The target is a KTSC domain-containing protein from Alphaproteobacteria.

Target sequence: MPSTVIRFFRYDAEKRELLVLFVTGRRYIYEDVPPDVAEAFGNAFSKGQFFNHEIRDRYRSRELKQLA

Starting antibody Fv, numbered sequentially along each chain: VH: EVQLVQSGAEVKKPGESLKISCKGSGYNFATSNIGWVRQMPGKGLEWMGIINLYDSDIRYSPSFQGQVTISADKSITTAYLQWSSLKASDTAMYYCARFEFKGSYTIQHWGQGTLVTVSS VL: DIVMTQTPLSSPVTLGQPASISCRSSQSLLNENGIIALYWLQQRPGQPPRLLIYEASNRASGVPDRFSGSGAGTDFTLKISRVEAEDVGVYYCMQSLGGQFTFGGGTKVEIK

Computed backbone of the complex, before any changes:
Amino acid sequence: MPSTVIRFFRYDAEKRELLVLFVTGRRYIYEDVPPDVAEAFGNAFSKGQFFNHEIRDRYRSRELKQLA
Amino acid sequence: EVQLVQSGAEVKKPGESLKISCKGSGYNFATSNIGWVRQMPGKGLEWMGIINLYDSDIRYSPSFQGQVTISADKSITTAYLQWSSLKASDTAMYYCARFEFKGSYTIQHWGQGTLVTVSS
Amino acid sequence: DIVMTQTPLSSPVTLGQPASISCRSSQSLLNENGIIALYWLQQRPGQPPRLLIYEASNRASGVPDRFSGSGAGTDFTLKISRVEAEDVGVYYCMQSLGGQFTFGGGTKVEIK
């Protein structure tokens, strides 16, 4: 299985949005992520494996780009 | 109130099996990590292993890999530590603890301990 | 494996006097999030361990201000400014970097 390397993440419980920054520098927001999934993600020993199995294809996402 | 309540003291003979428990309450058990720590009589603390309860990922200390089995039953909010064949050298106090990630793994909550005595 | 070395092994102290406990790690404990993954635990006689200091220098809830932690890199210190009778016990440093957790060997604080 391919490994995904995550630099950091942040969860907004009010919006139910999970921000993920990958080591590539790309940032995504995953929408409608339940709070218990976000908590489990933080506690996971391999965040990349958790992401690939439980997040990547299970939630709608949008990429964040910085303004130039 | 977060609580971790462990099963009672055990007196066993070499070669017997044993499964001790750690029941959590007051927090979301299914999204947390439970780790096990051994303390031999008069000795220090030794990390044995840890289970992530959401995805069932289990990591063992190299010293304990193959020596014990860590497991959990989320339906009754309980983690387990298990031996298939006890040795006298397994005589120790065993603690469970809740490991939380807040930028690094921290241990805020500990069980009361389970004393296991293995003697011939 | 990260090796955690504590000194001294035993620290007999007169009531009201300071105690100082050293912990050295075999590699830096600064993690990817910029956090020092170094913790101090207290174990009073007959009790489970309790968290005293997290992230090298922050007191856990309910810990008196006579306890302080310091250090960075591989060199860490726990200080008790004025030892009280209730401080008798064994103190452990612990690292939580990566997926491996290791404890120092412990330092026994006792009243002489």

All structures and binding effects described here were inferred by computation, not measured.

The first variant combined heavy N33Q+R59F+F99N. Heavy Asn33 had hydrogen-bonded to the backbone of target Asn43 and, like heavy Arg59, rested against target Phe45, while heavy Phe99 grazed Asn43. Predicted affinity decreased, and no reliable binding arrangement emerged. The longer glutamine may have misplaced the hydrogen bond, but the three effects could not be separated.

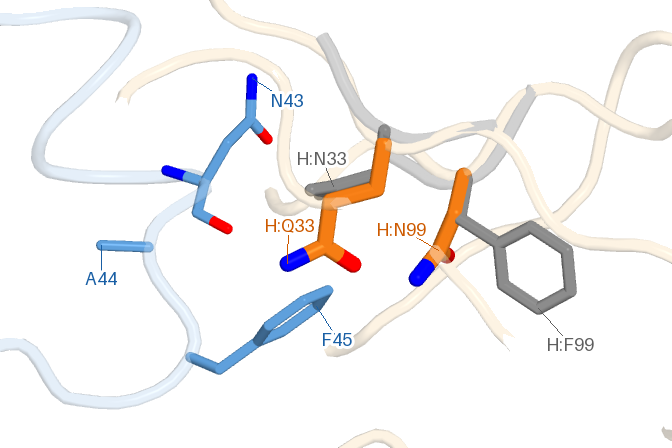
Heavy N33Q and F99N are overlaid on the earlier pose near target Asn43, Ala44 and Phe45, with old side chains gray, new ones orange and target residues blue. Throughout, dashed lines are the polar contacts of just the one model drawn; the description keeps to bonds found in a majority of the models.

Heavy T31R+D55V+D57V replaced a threonine that touched target Asp36, Glu39 and Ala40 and hydrogen-bonded to Glu39. Heavy Asp57 lay against target Phe45, and heavy Asp55 had no consistent partner. The combination was computed to be unfavorable. Its contacts were uncertain, though arginine may have been too bulky despite its complementary charge.

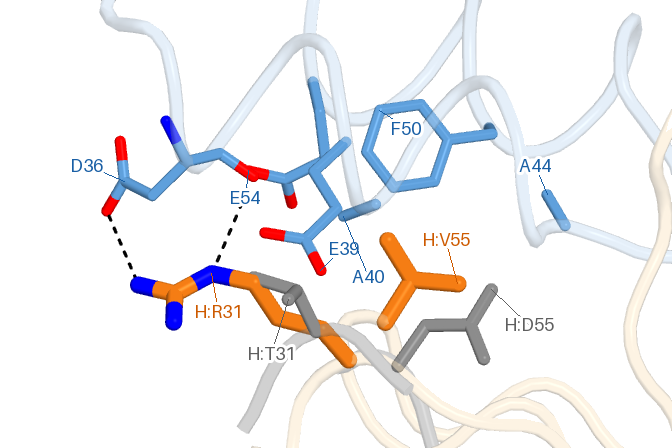
Heavy T31R and D55V are shown with target Asp36, Glu39, Ala40 and Phe50.

Heavy T31D changed only that threonine, whose backbone also bonded to target Asn43. Predicted affinity was lower. The complex could not be modelled confidently, but repulsion from target Asp36 and Glu39 was a plausible cause.

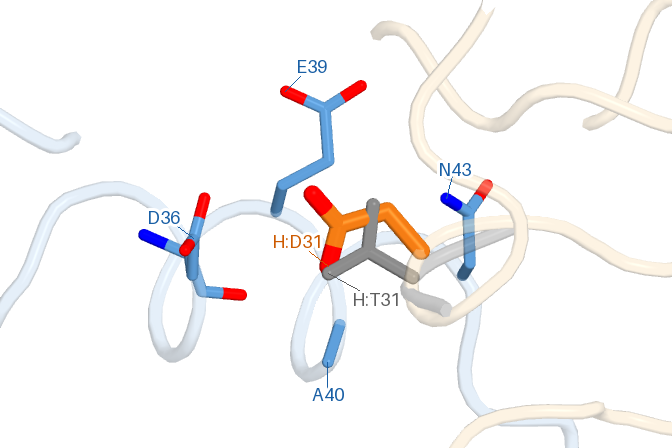
Heavy T31D appears beside target Asp36, Glu39, Ala40 and Asn43.

Heavy N33Y put an aromatic ring in place of the small amide contacting target Asn43 and Phe45. Predicted affinity decreased. No dependable pose resulted; tyrosine probably could not reproduce asparagine's short reach to the target backbone.

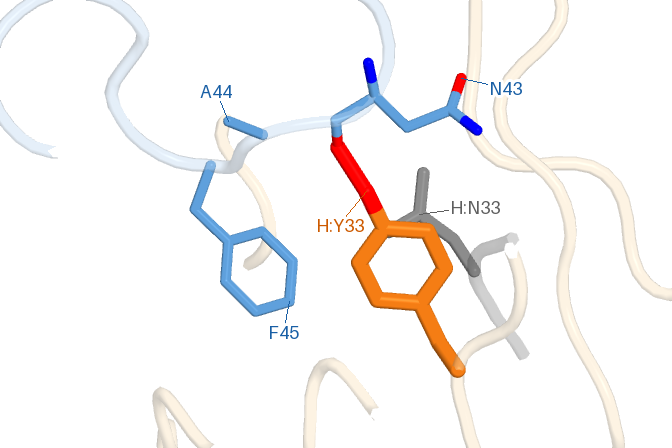
Heavy N33Y is shown with target Asn43, Ala44 and Phe45.

Next came heavy N28D+I50N+Y105N. Heavy Asn28 had skimmed target Asp36 and Glu39, heavy Ile50 had met target Phe45, and heavy Tyr105 had bonded to the backbone of target Asn43 and Ala44. This variant had lower predicted affinity and an uncertain pose. Lost hydrophobic packing, shortened reach or added negative charge could each have contributed.

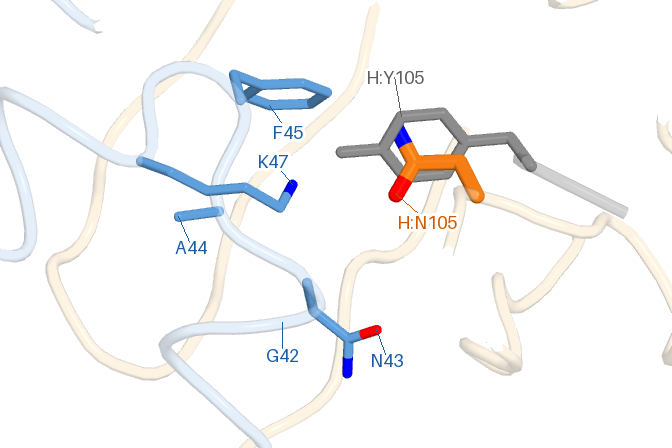
Heavy Y105N appears with target Gly42, Asn43, Ala44, Phe45 and Lys47.

Heavy N33L+I50F+E100Y altered two neighbors of target Phe45 and a glutamate at the fringe of target Asn43. The set was computed to be unfavorable. The new contacts were unresolved, although leucine's side chain cannot supply the hydrogen bond that heavy Asn33 had made.

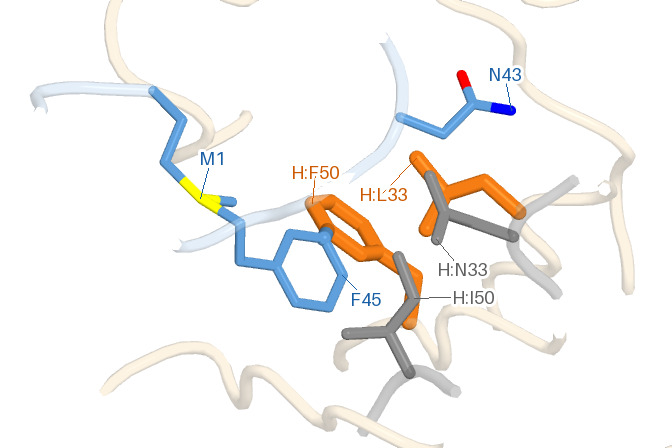
Heavy N33L and I50F are drawn with target Met1, Asn43 and Phe45.

Heavy N33G removed the side chain that engaged target Asn43 and Phe45. Predicted affinity decreased, with no trustworthy pose. Since both glycine and tyrosine fared worse, the position seemed to need asparagine's particular size and bonding ability.

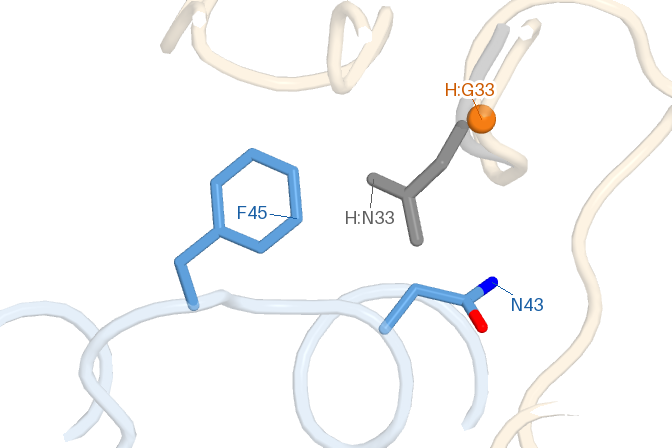
Heavy N33G is shown beside target Asn43 and Phe45.

On the other chain, light N33F replaced an asparagine that only brushed target Arg7. Predicted affinity increased, and this variant became the current lead. The ring lay against target Arg7, Phe8 and Phe9, and heavy Tyr105 gained packing against target Asn43. A broad, nonpolar side chain probably covered strand surface that asparagine had left exposed.

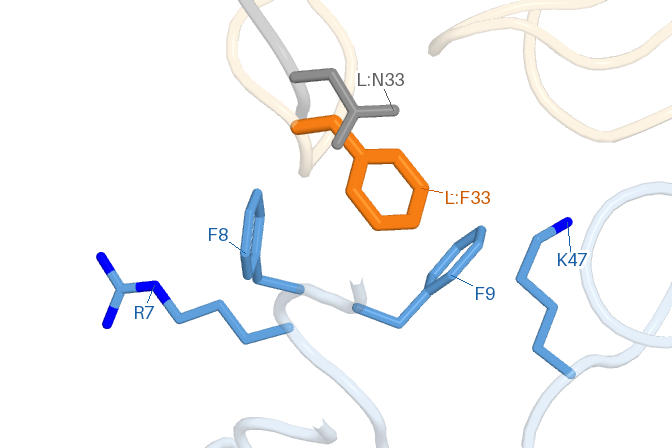
Light N33F appears with target Arg7, Phe8, Phe9 and Lys47.

In this background, heavy T31E replaced the threonine bonded to target Glu39. Predicted affinity was much lower. Although the geometry was uncertain, the aspartate and glutamate results together suggested that this acidic stretch of target helix repelled negative side chains.

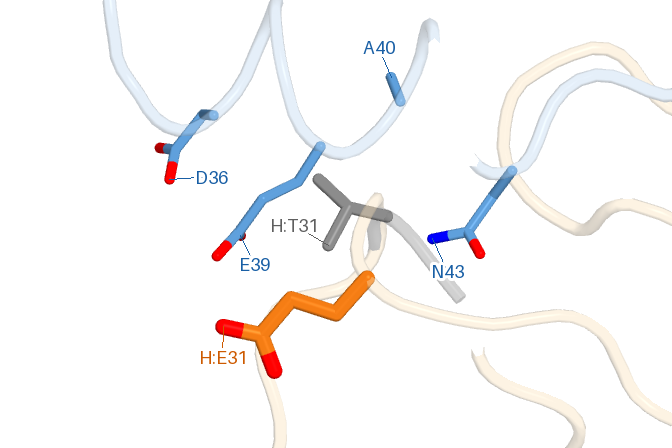
Heavy T31E is drawn with target Asp36, Glu39, Ala40 and Asn43.

Heavy F101N exchanged a ring that, in the current lead, contacted target Phe9, Gly42 and Lys47. The substitution was computed to be unfavorable. No convincing pose was found, and the small polar amide presumably offered too little nonpolar surface.

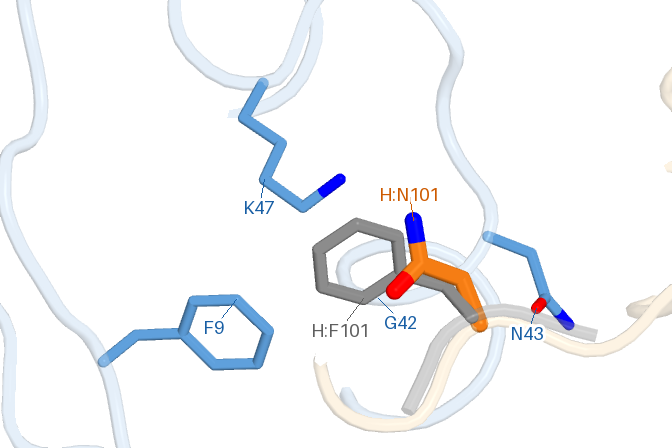
Heavy F101N is shown with target Phe9, Gly42, Asn43 and Lys47.

Heavy Y54H changed the tyrosine lying against target Ala40, Phe50 and Glu54. Predicted affinity was essentially unchanged, and the current lead kept tyrosine. Histidine retained the Ala40 and Phe50 contacts but not Glu54, suggesting that a smaller ring could provide the important packing.

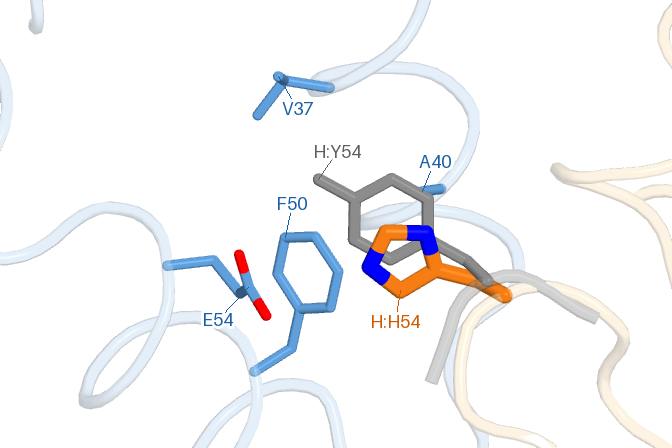
Heavy Y54H appears beside target Val37, Ala40, Phe50 and Glu54.

Light F33D substituted a carboxylate for the ring covering target Arg7, Phe8 and Phe9. Predicted affinity decreased. Aspartate made no persistent contact, even with the positive Arg7, and heavy Tyr105 lost its hydrogen bond and packing with target Asn43. Surface coverage apparently mattered more here than opposite charge.

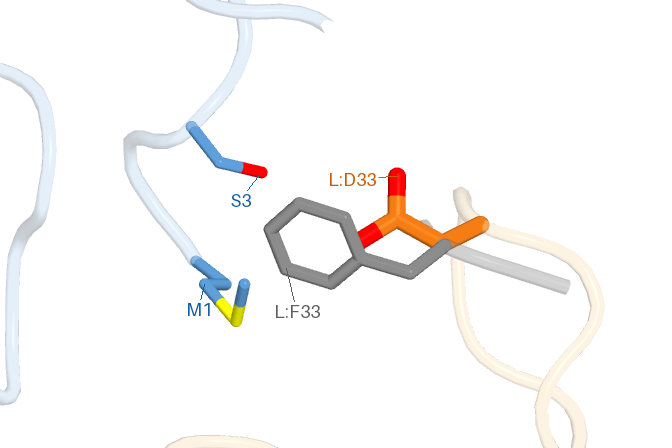
Light F33D is shown with target Met1 and Ser3, with the earlier binder overlaid on the new pose.

Heavy Y54I placed a branched aliphatic side chain where tyrosine met target Ala40, Phe50 and Glu54. Predicted affinity decreased sharply, leaving no credible pose. Because histidine had been tolerated, a flat ring seemed more important than hydrophobicity alone.

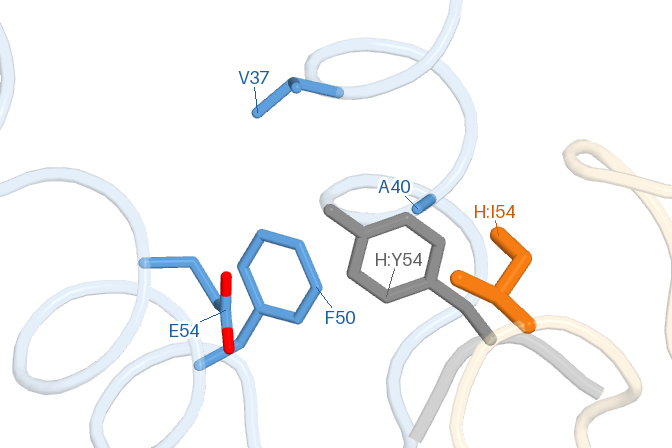
Heavy Y54I is overlaid on the earlier pose near target Val37, Ala40, Phe50 and Glu54.

Heavy F101V put a smaller hydrophobic residue in place of the ring touching target Phe9, Gly42 and Lys47. Predicted affinity was lower, and the contacts could not be assigned. Like asparagine, valine was probably too short to span these residues.

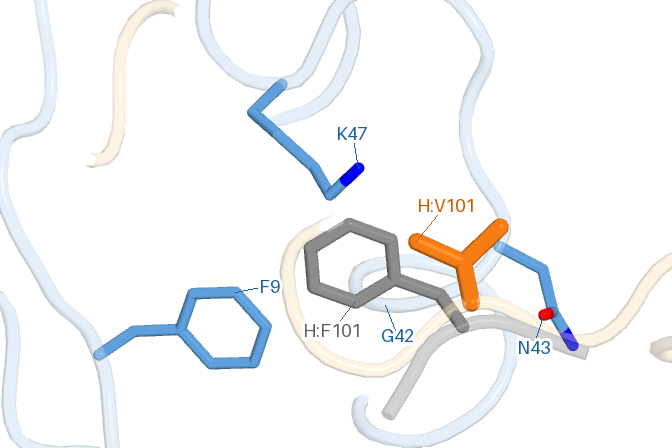
Heavy F101V is drawn with target Phe9, Gly42, Asn43 and Lys47.

Heavy N33L+R59F+F99Q revisited three residues that together contacted target Asn43 and Phe45. The combination was computed to be strongly unfavorable and gave no reliable structure. Losing the heavy Asn33 hydrogen bond would fit the earlier results, but the other substitutions might have shared responsibility.

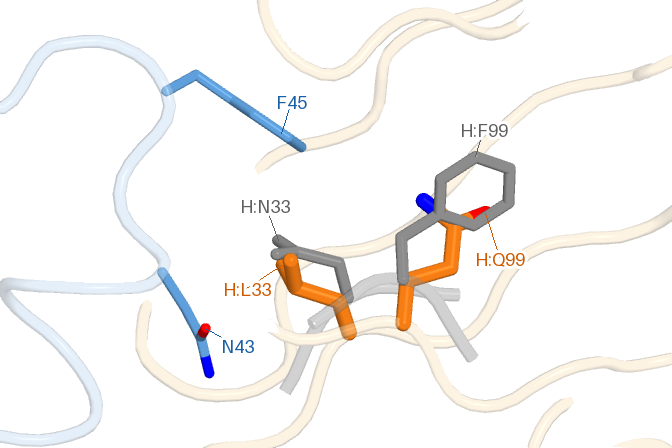
Heavy N33L and F99Q appear with target Asn43 and Phe45.

Light G99L added a side chain where glycine had made no lasting target contact. Predicted affinity was higher, so the substitution joined light N33F in the current lead. Leucine packed against target Phe45, probably burying that ring more fully. Elsewhere, heavy Tyr54 gained a hydrogen bond to target Glu54 and heavy Arg98 a salt bridge to target Glu39, while heavy Asn28 lost a hydrogen bond to target Asp36.

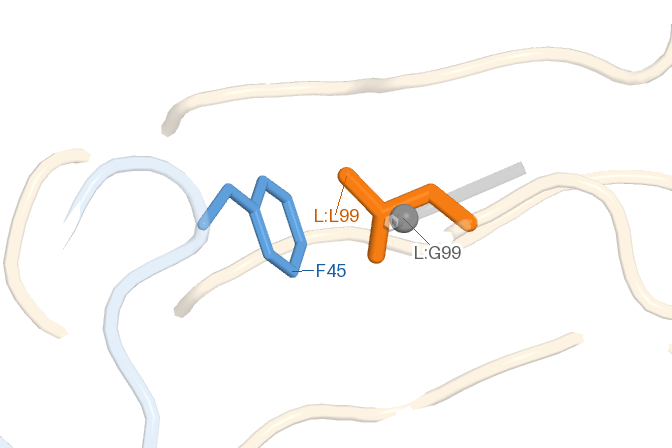
Light G99L is shown beside target Phe45.

Heavy E100V replaced the glutamate in marginal contact with target Asn43. Predicted affinity decreased. Valine touched Asn43 just as faintly, so the contacts did not explain the difference.

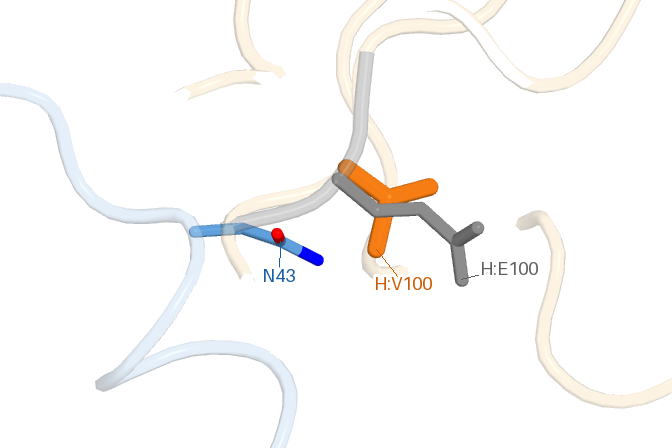
Heavy E100V is drawn with target Asn43.

Heavy L53I+D57E was combined with light E32N. Heavy Leu53 had no regular target partner, heavy Asp57 touched target Phe45, and light Glu32 grazed target Arg7. Predicted affinity increased, and all three entered the current lead. Their contacts stayed much the same, while heavy Asn33 ceased packing against target Phe45. The gain had no evident structural explanation and could not be assigned to one substitution.

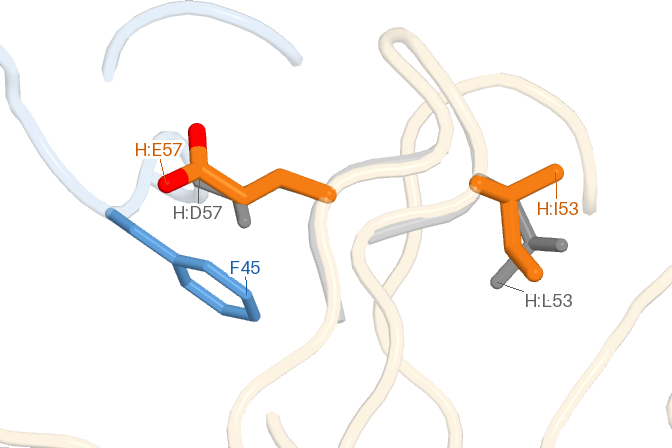
Heavy D57E and L53I appear with target Phe45.

The best design overall carried heavy L53I+D57E and light E32N+N33F+G99L. Its predicted affinity was much higher than that of the starting antibody, and its interface was modelled with moderate confidence.

Final sequence: VH: EVQLVQSGAEVKKPGESLKISCKGSGYNFATSNIGWVRQMPGKGLEWMGIINIYDSEIRYSPSFQGQVTISADKSITTAYLQWSSLKASDTAMYYCARFEFKGSYTIQHWGQGTLVTVSS VL: DIVMTQTPLSSPVTLGQPASISCRSSQSLLNNFGIIALYWLQQRPGQPPRLLIYEASNRASGVPDRFSGSGAGTDFTLKISRVEAEDVGVYYCMQSLGLQFTFGGGTKVEIK

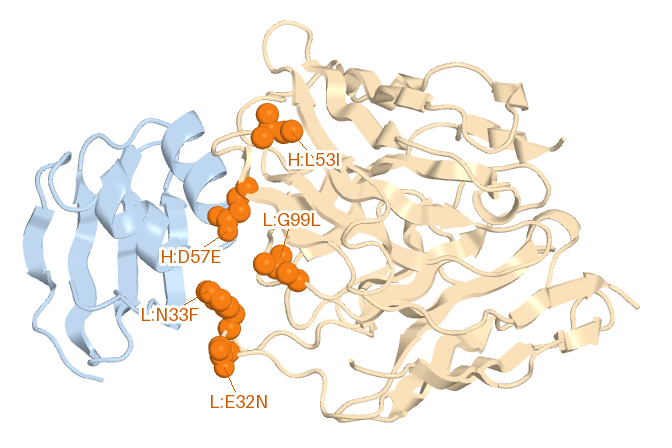
The whole complex shows the target in pale blue and the binder in pale orange, with side chains that differ from the start as orange spheres.

For this target, the predictions favored preserving hydrogen bonds to the target backbone, from heavy Asn33 and Asn52 to target Asn43 and from heavy Tyr105 to target Asn43 and Ala44, although Asn52 was never varied. Around that center they favored a small hydroxyl side chain, heavy Thr31, against the acidic helix; a flat ring at heavy 54 against target Ala40 and Phe50; and a large aromatic at heavy 101. The clearest predicted gains came from extending nonpolar contact, with light Phe33 on the target strand and light Leu99 joining heavy Ile50, Glu57 and Arg59 around target Phe45. The predictions argued against acidic residues at heavy 31 or light 33, replacement of heavy Asn33, valine at heavy 100, isoleucine at heavy 54 and smaller side chains at heavy 101.